A nanobody against a putative bacterial pre-16S rRNA nuclease

The binder covers a patch of this putative pre-16S rRNA nuclease where a helix runs beside an exposed strand, with loops around the rim. The centre is largely hydrophobic and offers backbone for hydrogen bonding, while the edges carry charges. Every structure and binding outcome here is computed, and nothing has been measured.

The target sequence is: MRLLGLDYGTRRIGVAVSDELAITAQSLCVIVRKTTAADLDKIAGIARERGVSAIVIGYPRRLDGTEGVECERVMRFAGCLESRCGLPVIVWDERFTTRDAEALLLEADMSRKKRKKVIDRVAAALILQGYMDSIKDTPTASRTGDEDS

The starting nanobody is: QVQLQESGGGLVQAGGSLRLSCAASGRTSSIFAMGWFRQAPGKEREFVATVVVSSDYPVYADFVKGRFTLSRDNAKNMVYLQMNSLKPEDTAVYYCGAAGPGMALGSAEGYDYWGQGTQVTVSS

Numbering runs sequentially along each chain, not by an antibody scheme. The nanobody's CDR3 follows the target strand, with P101, M103 and L105 making backbone hydrogen bonds to target D93, V91 and V89. F32 in CDR1 rests on the strands, and CDR2 reaches target Y59 and the helix. Each variant is built on the best design so far and compared with it. Substitutions are always in the nanobody, and the residues they touch are the target's.

The first variant combines V52H and V59S in CDR2 with G102T in CDR3. V52 packs against target Y59 and M75, nanobody V59 grazes M75, and G102 brushes V91 and W92. Predicted affinity decreases sharply, and no reliable pose emerges. Polar groups may suit the methionine's surroundings poorly, or threonine may crowd the strand.

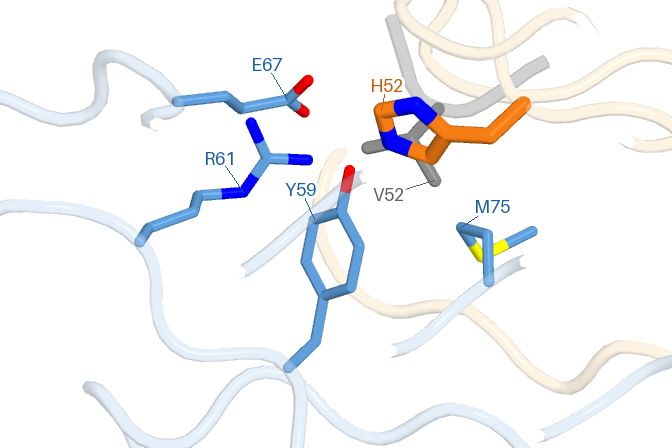
V52H near target Y59, R61, E67 and M75, with the old side chain gray, the new one orange and target residues blue. The close-ups each come from a single predicted structure, whose polar contacts are dashed; a bond that most other predictions lack is treated as absent in the text.

Next come Y57R and G102P. The tyrosine lies on helix residues E72 and M75, and the glycine sits lightly against the strand. This variant badly underperforms in silico, and its placement is uncertain. Proline restricts the backbone and lacks an amide hydrogen, plausibly a problem between two residues that pair with the strand.

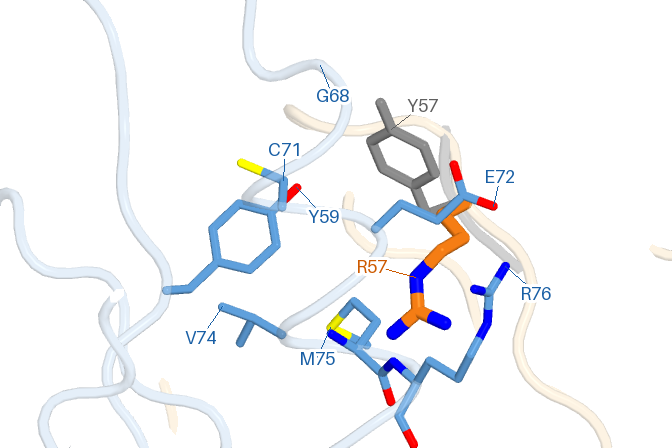
Y57R near target E72 and M75, with the variant laid onto the earlier design's pose.

S54H, S55R and G106S replace a CDR2 serine with no steady contact, its neighbour that hydrogen-bonds to target Y59, and a CDR3 glycine skimming E82. Predicted binding is greatly reduced. Yet H54 packs on R61, R55 forms a salt bridge and a hydrogen bond with E67, and S106 hydrogen-bonds to E82. Nanobody L105 loses V91, so these exposed polar gains may not repay a disturbed centre.

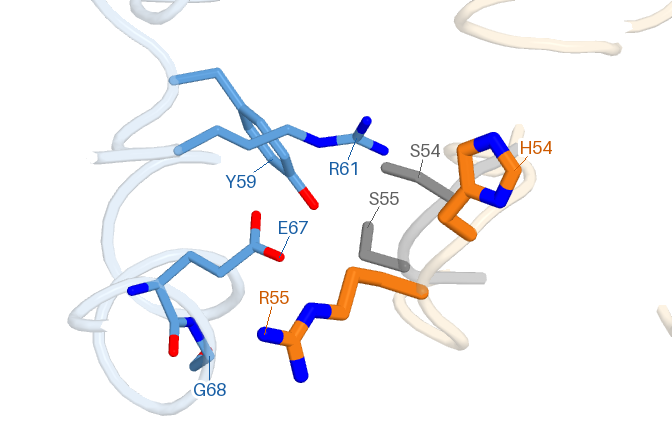
S55R and S54H near target Y59, R61, E67 and G68.

M103W, L105R and G106R rework the middle of CDR3, where M103 lies on V91, L105 nestles among A78, V89 and V91, and G106 passes E82. The variant comes out far behind in the prediction, without a dependable pose. A charge in leucine's hydrophobic niche is a likely cost, and tryptophan may be too large.

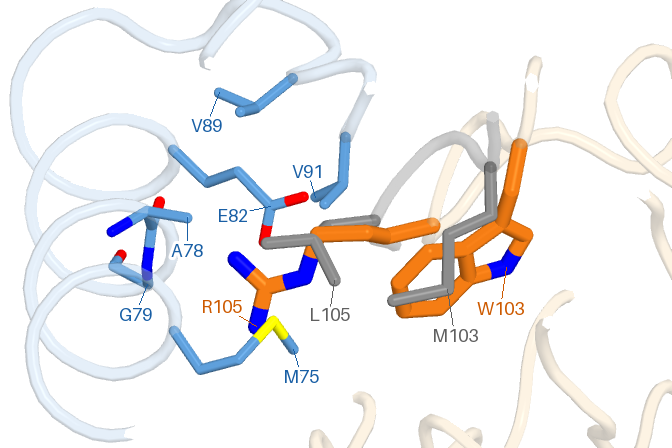
L105R and M103W near target M75, A78, V89 and V91.

F32W, Y57D and M103L touch all three CDRs, replacing the ring on target Y59, V91 and D93, the tyrosine on E72 and M75, and the methionine on V91. Predicted affinity decreases steeply, and the complex cannot be placed with confidence. Aspartate could be repelled by E72, though either other substitution might also fit poorly.

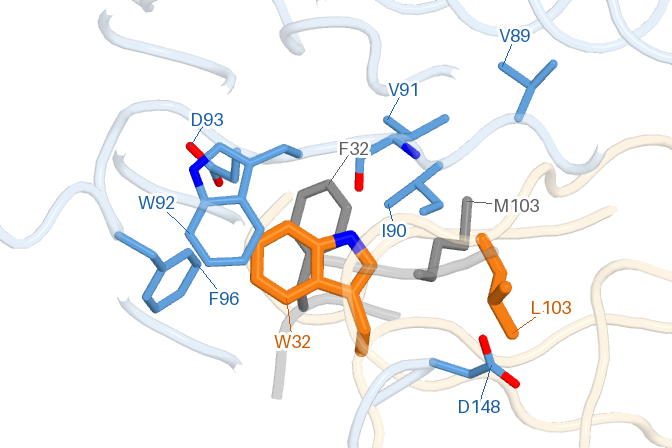
F32W and M103L near target V91, W92 and D93.

M103F, A104T and S107R follow in CDR3. M103 holds V91, A104 only brushes V89 and I90, and S107 has no regular partner. Predicted binding is improved, and all three carry forward into the new best design so far. The pose shifts: F103 keeps the backbone bond and spans V91 and M75, T104 packs on I90, and R107 lies on P88. Nanobody V52 gives up M75, and L105 gives up V91. A ring bridging helix and strand is an attractive explanation, but its contribution is not isolated.

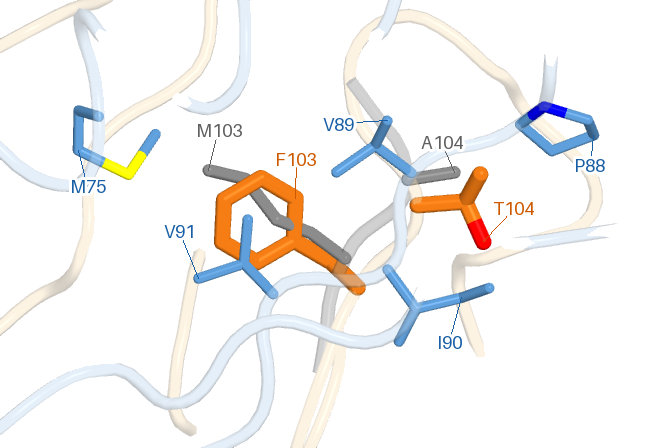
M103F and A104T near target M75, V89, I90 and V91.

On this background, L105M and R107Y exchange the leucine on A78 and the arginine on P88. The variant underperforms in silico. M105 keeps A78 and the backbone bond to V89 while adding V91, Y107 stays on P88, and nanobody Y57 gains a hydrogen bond to R76. These contacts do not explain the decline.

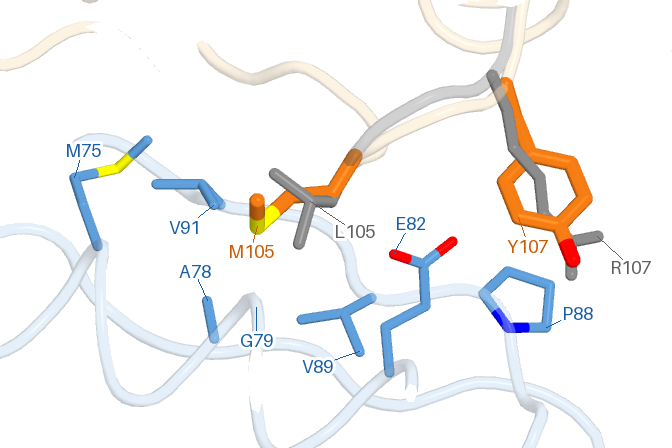
L105M and R107Y near target A78, P88, V89 and V91.

F32W, V52F and D112Y enlarge both side chains packed on target Y59 and replace a CDR3 aspartate that has no steady contact. Predicted binding is heavily reduced, with no trustworthy pose. Two bigger residues around the same tyrosine may simply lack room.

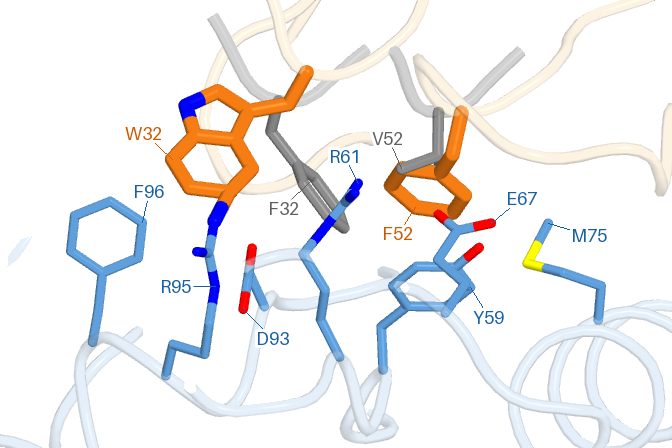
F32W and V52F near target Y59, M75 and D93.

With S55Y, Y57R and R107K, the outgoing residues are a serine now just grazing target Y59 and E67, the tyrosine on E72 and the arginine on P88. Predicted affinity decreases. In a shifted pose, Y55 packs on E67 and G68 and hydrogen-bonds to the G68 backbone, R57 forms a salt bridge with E72, and K107 has no steady partner. An exposed ion pair may be a poor trade for aromatic packing.

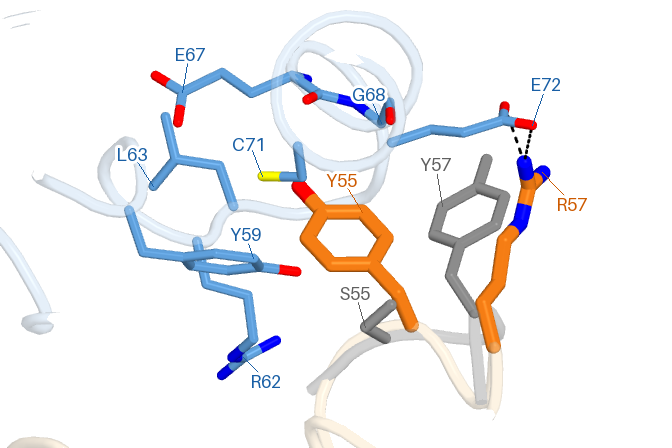
S55Y and Y57R near target E67, G68 and E72.

S54Y, S55V and F103L come next. In the current pose S54 hydrogen-bonds to R61 and E67, S55 makes only glancing contact, and F103 spans M75 and V91. The prediction puts this variant far behind and gives no firm pose. Losing the small polar serine or the bridging ring could each account for that.

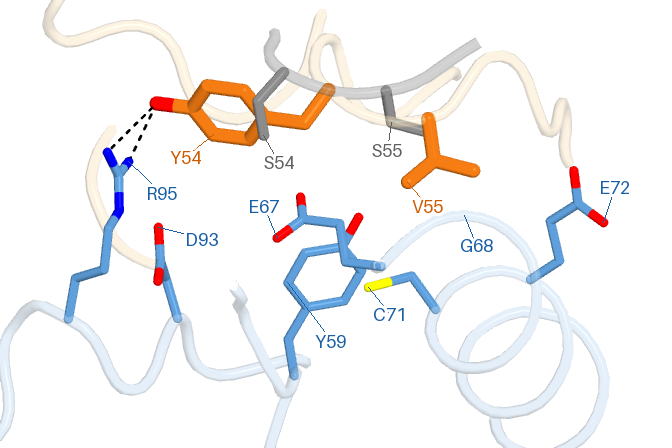
S54Y and S55V near target Y59, E67 and G68.

R107F and D112Y put aromatics in place of the arginine on P88 and the unengaged aspartate. Predicted binding is essentially unchanged, and neither is kept. The pose shifts, with F107 skimming E82 and Y112 packing on R143. Since D112Y is tolerated here, suspicion for its earlier variant falls more on F32W and V52F.

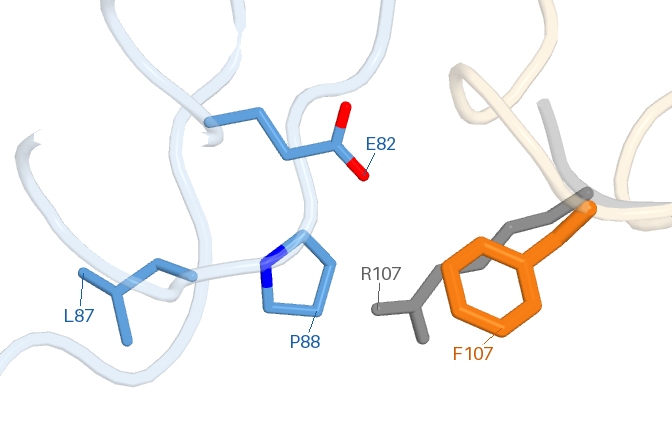
R107F near target E82, L87 and P88.

V52F and P101N alter the valine on target Y59 and the proline that packs on W92 and F96. The variant underperforms by a wide margin in silico. F52 reaches M75 as well as Y59, but nanobody F103 loses M75, suggesting that the rings compete. N101 retains W92 and the backbone bond to D93 but loses F96, and it probably stiffens the loop less than proline does.

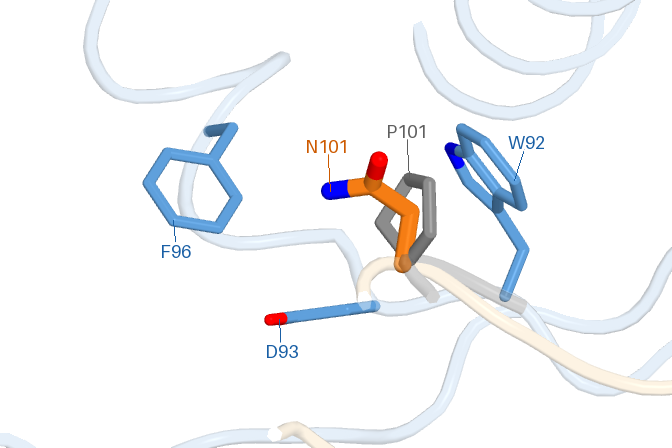
P101N near target W92, D93 and F96.

F32W is then paired with S54F, changing the ring on target Y59, V91 and D93 and the serine bonded to R61 and E67. Predicted affinity decreases strongly, leaving the pose unresolved. Phenylalanine cannot make serine's hydrogen bonds, and the recurring trouble with F32W suggests a tight site, although it is never tested alone.

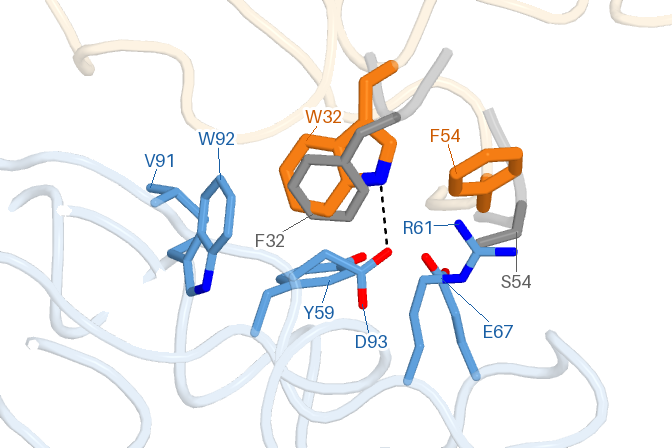
F32W and S54F near target Y59, R61, E67 and D93.

Y57F and R107S remove the hydroxyl from the ring on E72 and shorten the side chain on P88. The variant comes out level in the prediction, so the best design so far stands. F57 packs on G68 and E72, while S107 makes no lasting contact. Unless the effects cancel, both the hydroxyl and the arginine's packing seem dispensable.

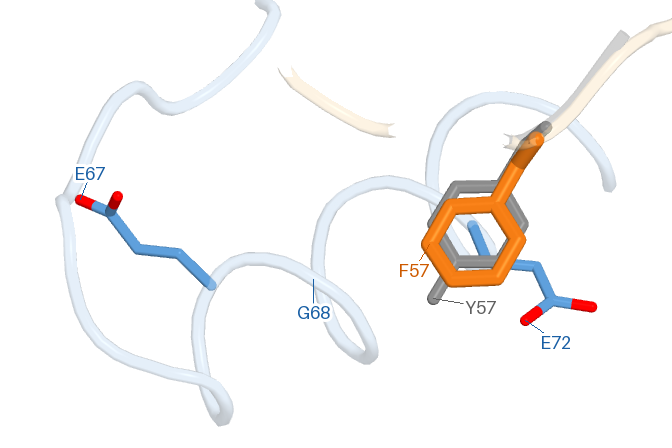
Y57F near target E67, G68 and E72.

F32Y, G102A and T104A are modest changes to the ring on the strands, the glycine beside V91 and W92, and the threonine on I90. Predicted binding is much reduced, and no convincing pose is found. Alanine at nanobody position 104 is compatible with the starting pose, so the added hydroxyl at 32 or methyl at 102 is the likelier obstacle.

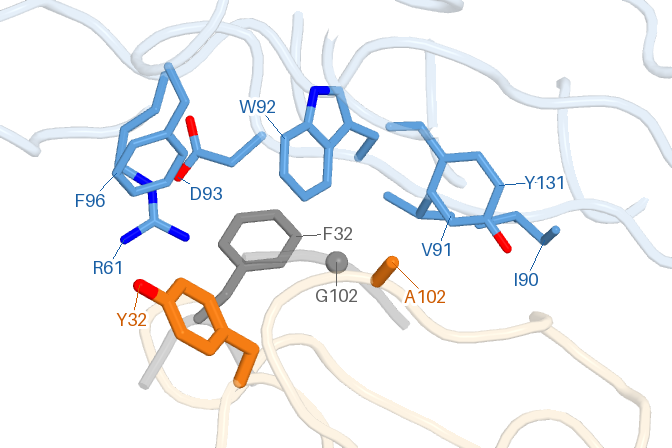
F32Y and G102A near target V91, W92 and D93.

G106K and E109A replace two CDR3 residues that currently make no steady contact. This variant outperforms in silico and becomes the best design so far, keeping both substitutions. K106 only grazes E82, and A109 stays clear of the target. Adding a positive charge and removing a negative one may suit this acidic edge, but direct contacts explain little, and G106R earlier belonged to a variant that fared poorly.

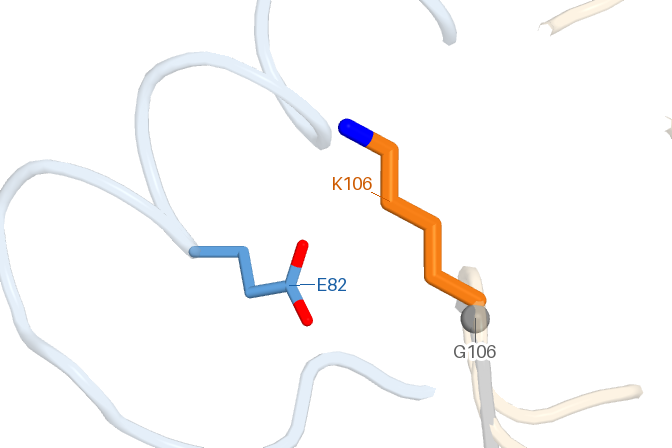
G106K near target E82.

L105V, R107L and D112S change the leucine on A78, the arginine on P88 and an aspartate that now forms a salt bridge with R143. Predicted affinity decreases greatly. V105 moves onto M75, and its backbone bonds to E82 instead of V89. L107 barely reaches E82 and P88, and S112 loses the salt bridge. Nanobody G102 gains a backbone bond to V91 and K106 engages G79 and E82, but P101 loses D93 and F96, and F32 loses V91. CDR3 appears to have slipped out of register along the strand.

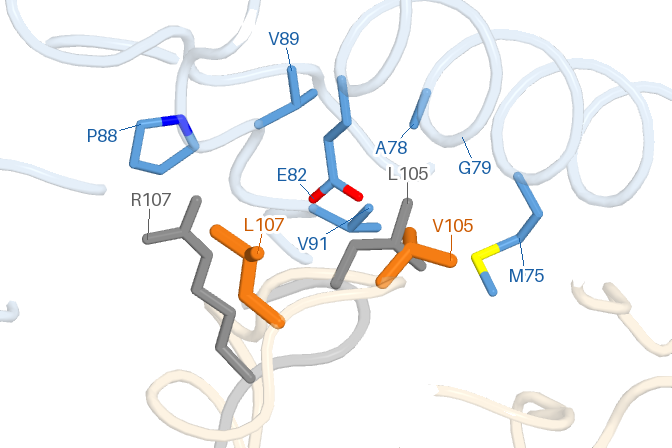
L105V and R107L near target A78, E82, P88 and V89.

The best design overall carries M103F, A104T, G106K, S107R and E109A. It comes out far ahead of the start in the prediction, with a confidently modelled interface.

Its sequence is: QVQLQESGGGLVQAGGSLRLSCAASGRTSSIFAMGWFRQAPGKEREFVATVVVSSDYPVYADFVKGRFTLSRDNAKNMVYLQMNSLKPEDTAVYYCGAAGPGFTLKRAAGYDYWGQGTQVTVSS

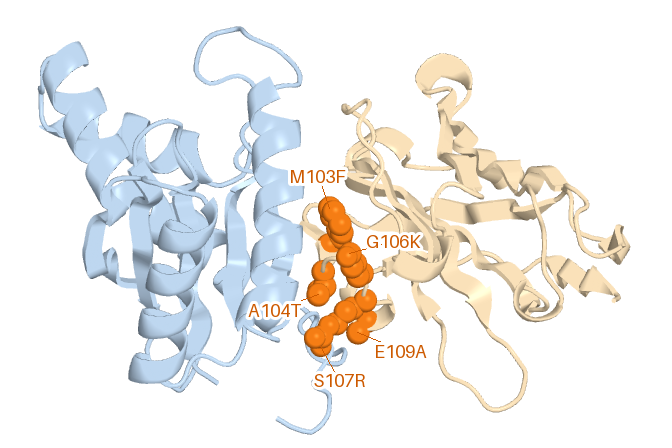
The final complex, with the target pale blue, the binder pale orange and side chains that differ from the start as orange spheres.

The predictions favor a CDR3 that pairs in register with target V89, V91 and D93 through nanobody positions 105, 103 and 101. They prefer proline at 101 against W92 and F96, glycine at 102, phenylalanine at 103 across M75 and V91, and leucine at 105 on A78. Around target Y59 they favor the nanobody's F32 and compact V52, with a small polar residue at 54, an aromatic at 57 on G68 and E72, and nanobody V59 on M75.

The rim seems more forgiving. Nanobody T104 and R107 end up against P88 and D112 pairs with R143, though 107 and 112 tolerate some replacements, and K106 with A109 is favored near the acidic end of the helix. Because substitutions always come in groups, these preferences are inferences. The predictions argue against extra bulk at nanobody positions 32, 52, 54 and 102, against charge in the hydrophobic centre, and against gaining exposed salt bridges at the expense of packing and strand pairing.